Scientist: How does an antibody grip a surface crowded with lysines and arginines, whose charged tips favor water while their stems are greasy? That is the problem posed by this site on the KEOPS complex Pcc1-like subunit from Thermoplasmata. The binder is an antibody Fv.

Target: MKKIRINFLFNLQEDLKVVMKSLEPEIKKRIPKTTVKLDYKGGEMVLTITAKDTSSLRAACNSYLRWVDTALNVRRCFVKNQQF

Starting design: VH: DVQLQESGPSLVKPSQTLSLTCSVTGDSHGGIVWSWIRKFPGNRLEYMGFVEVDGSTGYNPSLKSRISITRDTSKNQYYLDLNSVTTEDTATYYCANHPLDYWGQGTLVTVSA VL: DIVLTQSPATLSVTPGNSVSLSCRASQSILFLLHWYQQKSHESPRLLIKYADSLESGIPSRFSGSGSGTDFTLSINSVETEDFGMYFCQQRPSLTRTFGGGTKLEIK

Predicted complex (target, then binder):
Amino acid sequence: MKKIRINFLFNLQEDLKVVMKSLEPEIKKRIPKTTVKLDYKGGEMVLTITAKDTSSLRAACNSYLRWVDTALNVRRCFVKNQQF
Amino acid sequence: DVQLQESGPSLVKPSQTLSLTCSVTGDSHGGIVWSWIRKFPGNRLEYMGFVEVDGSTGYNPSLKSRISITRDTSKNQYYLDLNSVTTEDTATYYCANHPLDYWGQGTLVTVSA
Amino acid sequence: DIVLTQSPATLSVTPGNSVSLSCRASQSILFLLHWYQQKSHESPRLLIKYADSLESGIPSRFSGSGSGTDFTLSINSVETEDFGMYFCQQRPSLTRTFGGGTKLEIK
């Protein structure tokens, strides 16, 4: 089994909330051959991914990092539109 | 869908080991973190501990010297062993996933001479 | 350890009326609080995650609010099937994961 722990620091609590709530449905879908755990610890969001091999681990990491980026980009687009 | 079922003895004598099994169906990926929780008479819930797919565990410090949570991934089974029980360990025992959104039916274990 | 204190311990209500249940944390837990219902002879059922996110399949009469240390579960127009225990839960810390519960009962 291969494991990675990714720590995310957010400057804004609302960004943290958006990301955590957006990730929950994706974690529930369960990527084959992987286990994903989402925690908050020491002021940081902690994403722990366990997979059977390095290839599965890399694929899962890339997928969840894209989801985090997408969630943050959608929020920033919404904030931009609200300025007027 | 994931389904969980607890099994084991309903009566255990003081000083013995309480041993329970959680059988999991519908988990085709084998990647779920599993927890044990108990509910005492009087409706207090206590989180006991968990086991991850790689065998890593975390235990409630109040139980740490007495508790063991293990797994057999080939059978999709998860086990609770609680040593040296007393009547204060009488409770309904549940297995559940992390983050506690799927719970088993629960099994009442009475500790009595 | 962060302690979750639920109040009241027992809440009596006539069906059709609305109620609010309180959960207070001894230190800020941000929005990281979840609510469970447990009816007699049933297993706990997740109602709300992250203070205000209603789980799939839970009736819309349930809602959650709050952040930091003060959290509220609201039930608009209580139905007879809603009576039972309600627990708040912080992320598992291996100790003090659950509040002491509120019993919702018929008046």
């Amino acid at each position: 089994m291969k494991k990675i722990r990714i720590n995310f620091l957010f400057n804004l609590q609302e960004d943290l909330k958006v990301v955590m709530k957006s990730l929950e449905p994706e974690i529930k879908k369960r990527i084959p051959k992987t286990t994903v755990k989402l925690d908050y610890k020491g002021g940081e969001m902690v994403l722990t991914i366990t997979a059977k091999d390095t290839s599965s681990l890399r694929a899962a990491c890339n997928s969840y990092l894209r989801w985090v980026d997408t969630a943050l980009n959608v929020r920033r687009c919404f904030v931009k539109n609200q300025q007027f | 869908d994931v389904q969980l079922q607890e099994s084991g003895p309903s009566l255990v004598k003081p000083s013995q080991t309480l041993s329970l099994t959680c059988s999991v169906t519908g988990d085709s990926h084998g990647g779920i973190v599993w927890s044990w929780i108990r509910k005492f008479p009087g409706n207090r819930l206590e989180y006991m501990g968990f086991v991850e797919v790689d065998g890593s565990t975390g235990y409630n410090p109040s139980l740490k010297s007495r508790i063991s949570i293990t797994r057999d991934t080939s059978k999709n089974q998860y086990y609770l062993d609680l040593n040296s029980v007393t009547t204060e360990d009488t409770a309904t025992y549940y297995c559940a996933n992390h983050p506690l959104d799927y719970w088993g039916q629960g099994t009442l274990v009475t500790v009595s001479a | 350890d962060i302690v979750l204190t639920q109040s009241p311990a027992t809440l009596s209500v006539t069906p059709g009326n609305s109620v609010s249940l309180s959960c207070r944390a001894s230190q800020s837990i941000l929005f990281l609080l979840h609510w469970y219902q447990q009816k007699s002879h049933e297993s706990p059922r997740l109602l709300i995650k992250y203070a205000d996110s209603l789980e799939s399949g839970i009736p819309s009469r349930f809602s959650g609010s709050g952040s930091g240390t003060d959290f509220t579960l609201s039930i608009n127009s209580v139905e007879t099937e809603d009576f039972g225990m309600y627990f708040c839960q912080q992320r598992p810390s291996l100790t003090r994961t659950f509040g002491g519960g509120t019993k919702l009962e018929i008046k």

Colleague: The site spans a helical stretch, the neighboring strands and nearby loops. All structures and binding outcomes here come from computation, and none is measured. H: and L: mark the binder's heavy and light chains, numbered sequentially along each, and residues without a prefix belong to the target. Each candidate is compared with the working design, the best one so far.

Scientist: Is H:H98Y, in CDR-H3, likely to make the binder stickier toward the target?

Colleague: Yes, likely stickier, so it enters the working design. The histidine rests against K37 on a target strand. Tyrosine keeps that contact and also reaches D39, packing against it and forming a hydrogen bond, while H:E52 settles against K37. The longer, hydroxyl-tipped ring seems suited to spanning a lysine stem and a carboxylate.

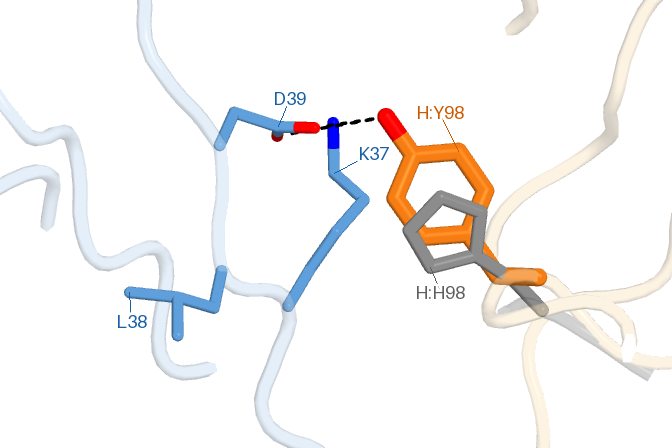
H:H98Y beside K37, L38 and D39, with the old side chain gray, the new one orange and target residues blue. Dashes in these pictures mark polar contacts in a single prediction; the text goes by what most predictions agree on, which may be fewer bonds.

Scientist: Does H:D27Q, in CDR-H1, leave affinity intact?

Colleague: No, predicted affinity drops, and the aspartate stays. It forms a salt bridge with R30 in a target loop, whereas neutral glutamine only leans on that arginine. H:E52 also loses its packing against K37. Removing a negative charge near so basic a surface may be the cost.

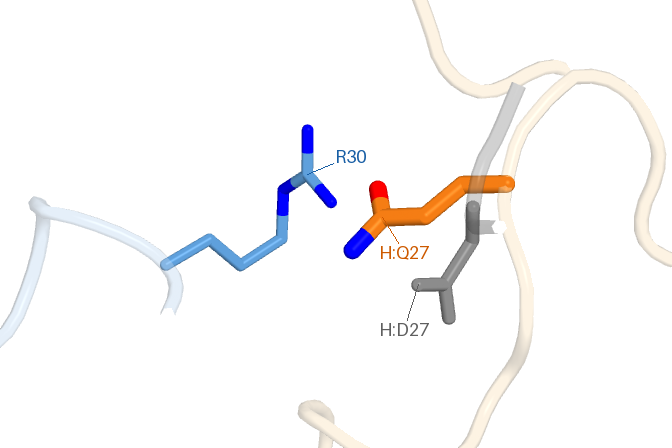
H:D27Q with target R30.

Scientist: True or false: L:Y50R, in CDR-L2, changes binding very little.

Colleague: False; modelled binding deteriorates sharply. Tyrosine lies across M20, K21 and E24 on the helix and hydrogen-bonds to E24. Arginine makes a salt bridge with E24 but gives up the packing. The links from L:D52 and L:S53 to K21 disappear too, as does the hydrogen bond from L:R91 to the L38 backbone. One ion pair apparently cannot replace a well-seated ring.

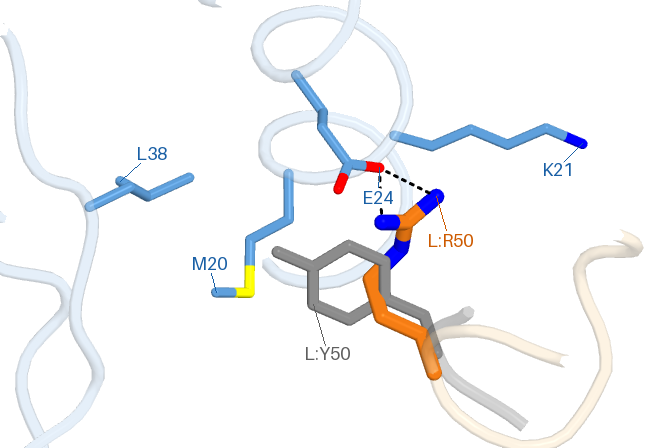
L:Y50R with M20, K21, E24 and L38.

Scientist: Does H:S56D, in CDR-H2, reduce how well the binder holds on?

Colleague: No, the predicted hold becomes firmer, and the change is carried forward. Serine offers K3 a hydrogen bond, while aspartate forms salt bridges with both K3 and R5. Those basic strand residues plausibly welcome another carboxylate. The gain comes even though L:R91 loses its bond to the L38 backbone.

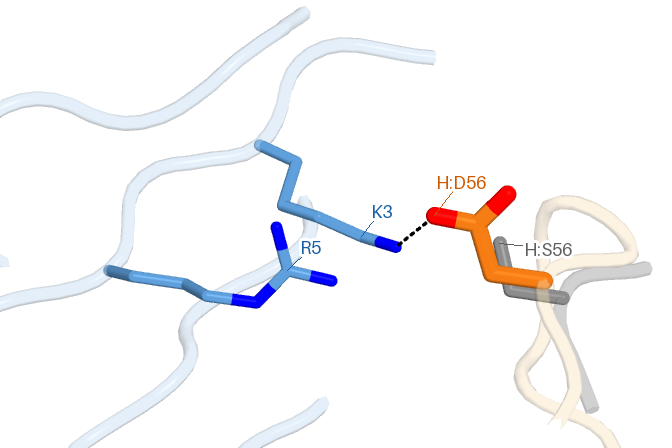
H:S56D with K3 and R5.

Scientist: In the same loop, is H:E52G likely to make the binder stickier?

Colleague: No, likely far less sticky. Glutamate bridges K3 and K37 and packs along the latter. Glycine has no side chain and makes no lasting contact. H:D54 picks up some packing on T50, but that seems poor compensation for leaving both lysines without this partner.

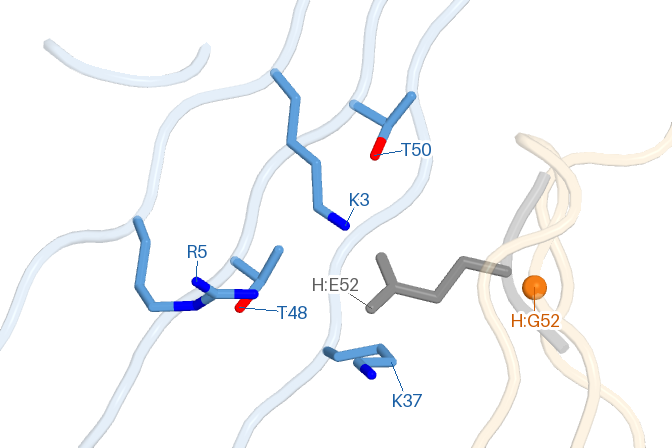
H:E52G among K3, R5, K37, T48 and T50.

Scientist: Does affinity survive L:F31Q, in CDR-L1, intact?

Colleague: No, computed affinity falls steeply. Phenylalanine covers Q13, L16, K17 and M20, a helical patch of nonpolar side chains and stems. Glutamine touches only K17, with which it forms a hydrogen bond, and the bridge from L:D52 to K21 breaks. The broad hydrophobic cover is probably what matters.

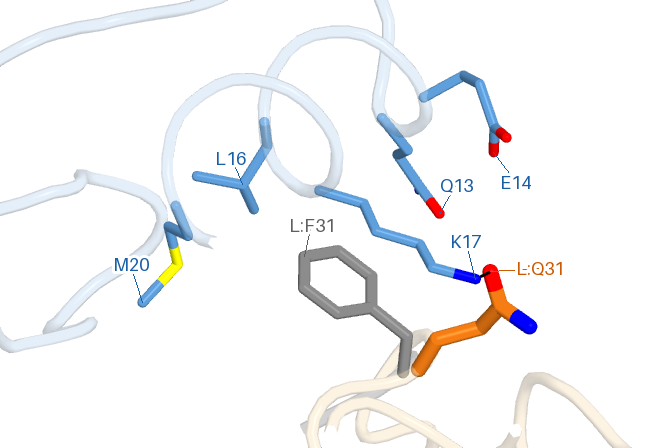
L:F31Q with Q13, L16, K17 and M20.

Scientist: True or false: L:F31R makes little difference to binding.

Colleague: False; predicted binding is much worse. The prediction settles on no reliable pose, so the new contacts are unknown. Presumably a positive charge beside K17 is a poor substitute for a ring against L16 and M20. The phenylalanine stays.

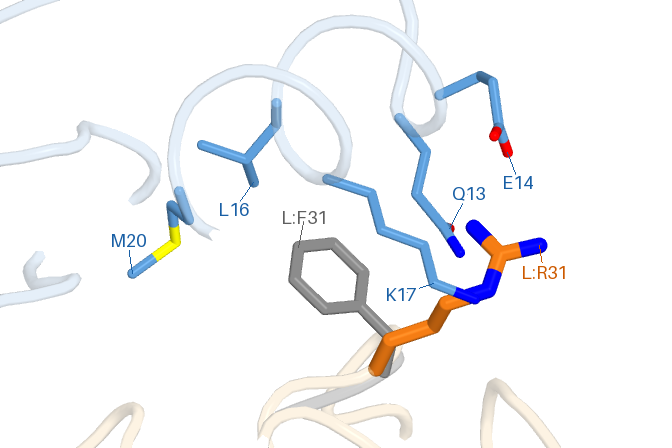
L:F31R laid onto the earlier design's pose, with Q13, L16, K17 and M20.

Scientist: Does H:D27E loosen the hold?

Colleague: No, the modelled hold is essentially unaffected, and the working design keeps aspartate. Yet glutamate loses the R30 bridge and finds no steady partner, so that bridge alone cannot explain the glutamine result. Retaining a negative charge in the vicinity may be enough, though the contacts do not establish it.

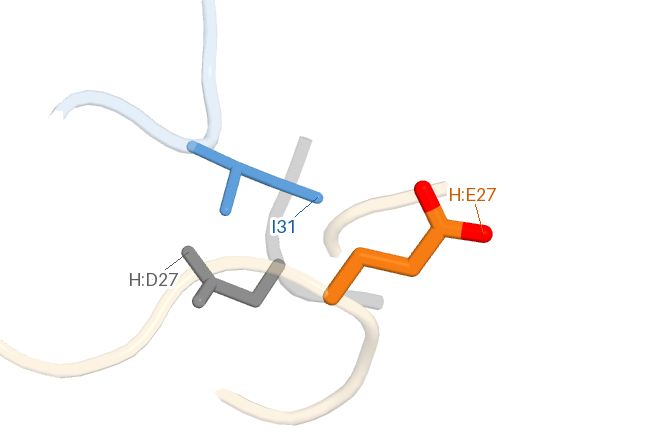
H:D27E near target I31, with the old binder laid onto the new pose.

Scientist: Is H:D54T, in CDR-H2, likely to add stickiness?

Colleague: No, the binder is likely much less sticky. Aspartate pairs with K3, while threonine only grazes T50. Next door, H:V53 comes away from M1 and T50, and H:Y98 stops packing against D39. This suggests that the aspartate helps seat the loop as well as matching a charge.

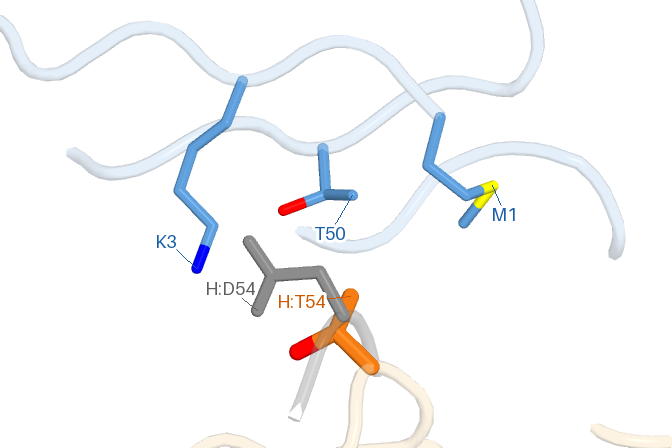
H:D54T with M1, K3 and T50.

Scientist: Does H:E52Y leave affinity intact?

Colleague: No, predicted affinity drops heavily. Tyrosine still lies against K37, but both salt bridges vanish and the binder shifts. H:V33 leaves K37, and H:V53 leaves M1 and T50, although L:R91 gains a bridge to E24. As with glycine, the missing carboxylate is a likely cause, and here bulk may add to the trouble.

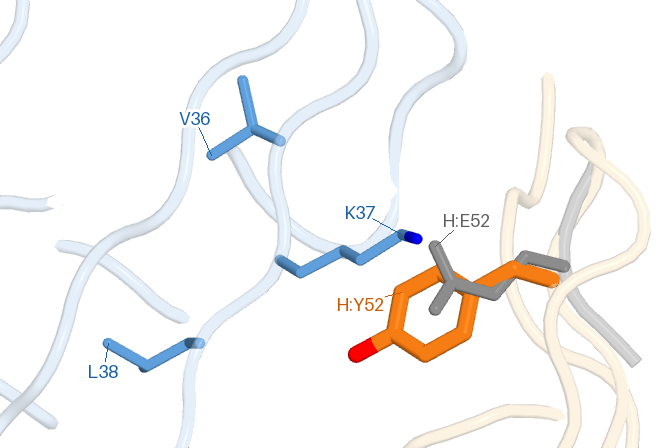
H:E52Y with V36, K37 and L38, the old binder laid onto the new pose.

Scientist: True or false: H:H29F, in CDR-H1, hardly changes binding.

Colleague: True, as modelled, and it is not adopted. Histidine has no consistent contact. Phenylalanine reaches K33 and T34, and H:F50 gains packing on K37. The contacts do not explain why this brings no benefit, but they show that touching more of the target need not help.

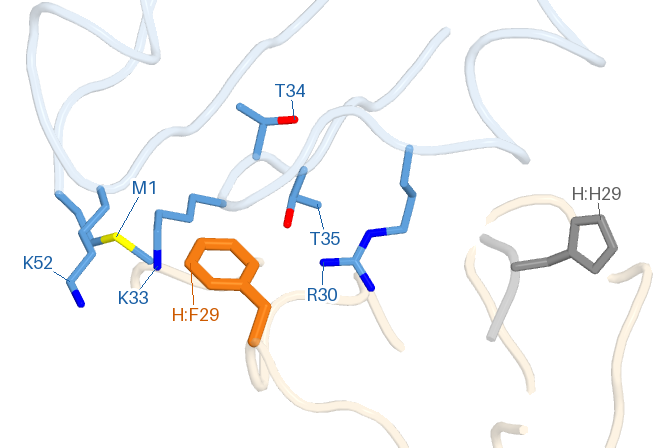
H:H29F near R30, K33, T34 and T35, the old binder laid onto the new pose.

Scientist: Does H:V53S, in CDR-H2, weaken the hold?

Colleague: No, the predicted hold is about the same, and valine stays. It packs against M1, T35 and T50, whereas serine touches only T35 and hydrogen-bonds to it. The polar bond may offset the lost packing, making this position more forgiving than its acidic neighbors.

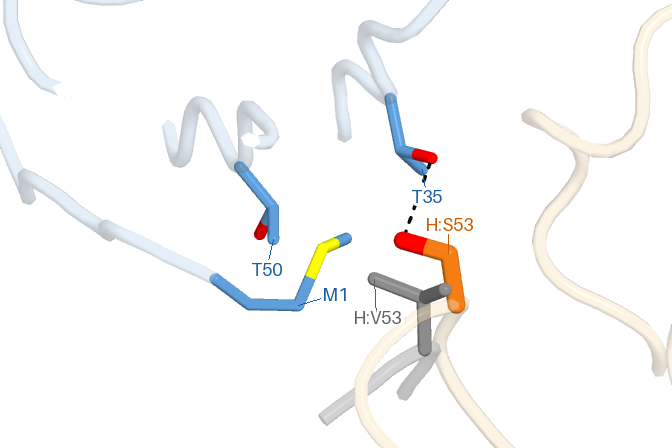
H:V53S with M1, T35 and T50.

Scientist: Is H:Y98Q likely to make the binder stickier?

Colleague: No, likely far less sticky. Glutamine stays against K37 but loses both the packing and the hydrogen bond with D39, even as L:R96 gains a bridge to that aspartate. Histidine also reaches only K37, so tyrosine's ability to engage both residues looks like its advantage.

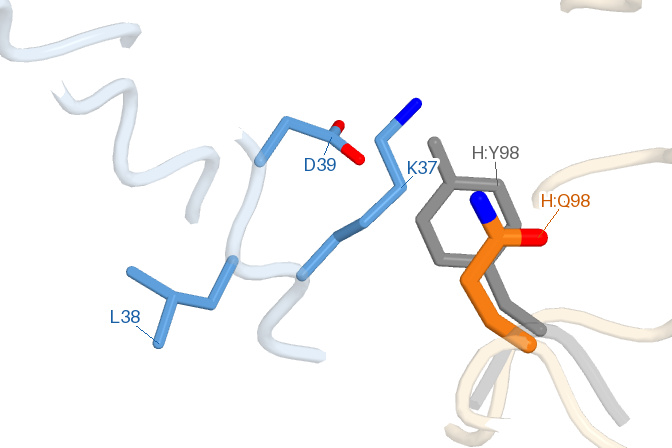
H:Y98Q with K37, L38 and D39.

Scientist: Does H:E52D preserve affinity?

Colleague: No, computed affinity drops, though less than with glycine or tyrosine. Aspartate keeps the bridges to K3 and K37 but, being one carbon shorter, no longer packs along K37. New contacts from H:V33, H:F50 and H:D54 do not make up the difference. Charge appears to matter most here, with reach contributing too.

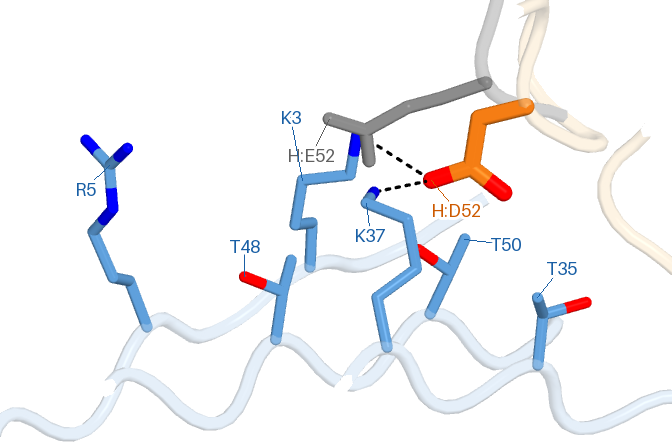
H:E52D among K3, R5, T35, K37 and T50.

Scientist: True or false: H:V33Y, in CDR-H1, has little effect on binding.

Colleague: False; predicted binding deteriorates, so valine remains. It touches only K37, while tyrosine spreads over T35, V36 and K37 and hydrogen-bonds to T50. Those contacts give no obvious reason for the loss. Fitting so large a ring against the strand may carry a cost in strain.

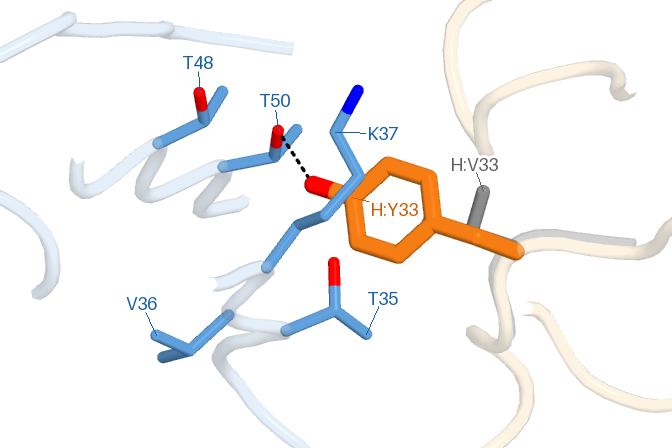
H:V33Y with T35, V36, K37 and T50.

Scientist: Does L:P92F, in CDR-L3, reduce the hold?

Colleague: No, the modelled hold becomes firmer, and the change joins the working design. Proline only brushes Y40, whereas phenylalanine packs against that aromatic strand residue. L:L94 also gains contacts with D39 and K41, and L:R96 bridges to D39. The benefit may come from both the ring contact and a loop that sits differently without proline.

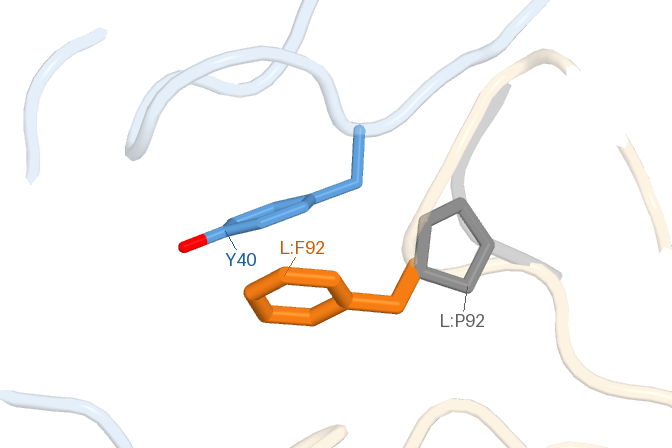
L:P92F with target Y40.

Scientist: Is L:Y50E likely to make the binder stickier?

Colleague: No, likely less sticky, so tyrosine stays. Glutamate forfeits the packing on M20, K21 and E24 and the hydrogen bond, and it sets a negative charge close to E24. H:D54 gains contact with M1, but the bridge from L:R96 to D39 goes. Since either charge fares worse here, the lost ring is the likeliest shared cause.

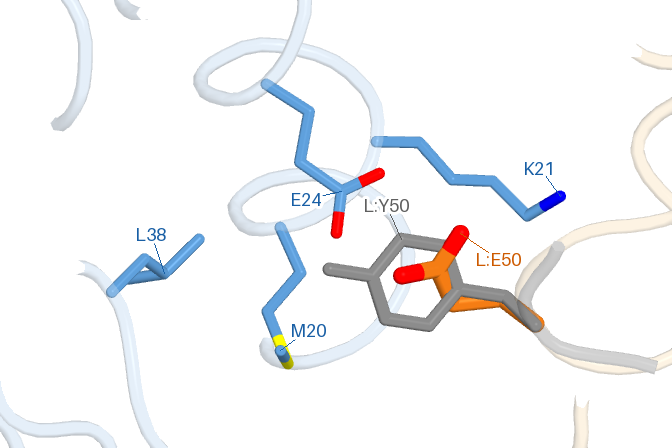
L:Y50E with M20, K21, E24 and L38.

Scientist: Which design comes out best overall?

Colleague: The one carrying H:H98Y + H:S56D + L:P92F. It is predicted to bind far better than the starting design, and its modelled interface is confident.

Final design: VH: DVQLQESGPSLVKPSQTLSLTCSVTGDSHGGIVWSWIRKFPGNRLEYMGFVEVDGDTGYNPSLKSRISITRDTSKNQYYLDLNSVTTEDTATYYCANYPLDYWGQGTLVTVSA VL: DIVLTQSPATLSVTPGNSVSLSCRASQSILFLLHWYQQKSHESPRLLIKYADSLESGIPSRFSGSGSGTDFTLSINSVETEDFGMYFCQQRFSLTRTFGGGTKLEIK

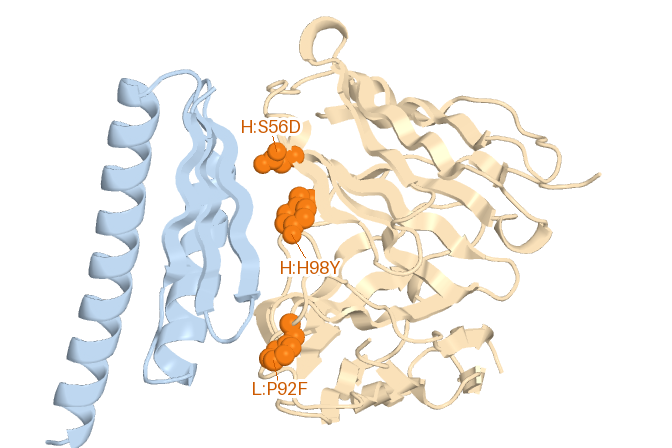
The final complex, with the target pale blue, the binder pale orange and side chains that differ from the start as orange spheres.

Scientist: So what does this target want from a binder?

Colleague: On the strands, the predictions favor carboxylates facing the basic cluster of K3, R5 and K37: glutamate at H:52, for its charge and length, and aspartates at H:54 and H:56. They also favor tyrosine at H:98, spanning K37 and D39, and phenylalanine at L:92 against Y40.

On the helix, they favor aromatic rings, with L:F31 over L16 and M20, and L:Y50 across M20, K21 and E24. Around these, L:D52, L:E55 and H:D101 pair with the helix lysines, though no candidate tests them individually. Either acid serves at H:27, and H:29 and H:53 tolerate the substitutions tried.

The predictions argue against stripping charge from CDR-H2, enlarging H:V33 to tyrosine, or trading a well-packed ring for a polar or charged side chain, even one that gains a hydrogen bond or salt bridge.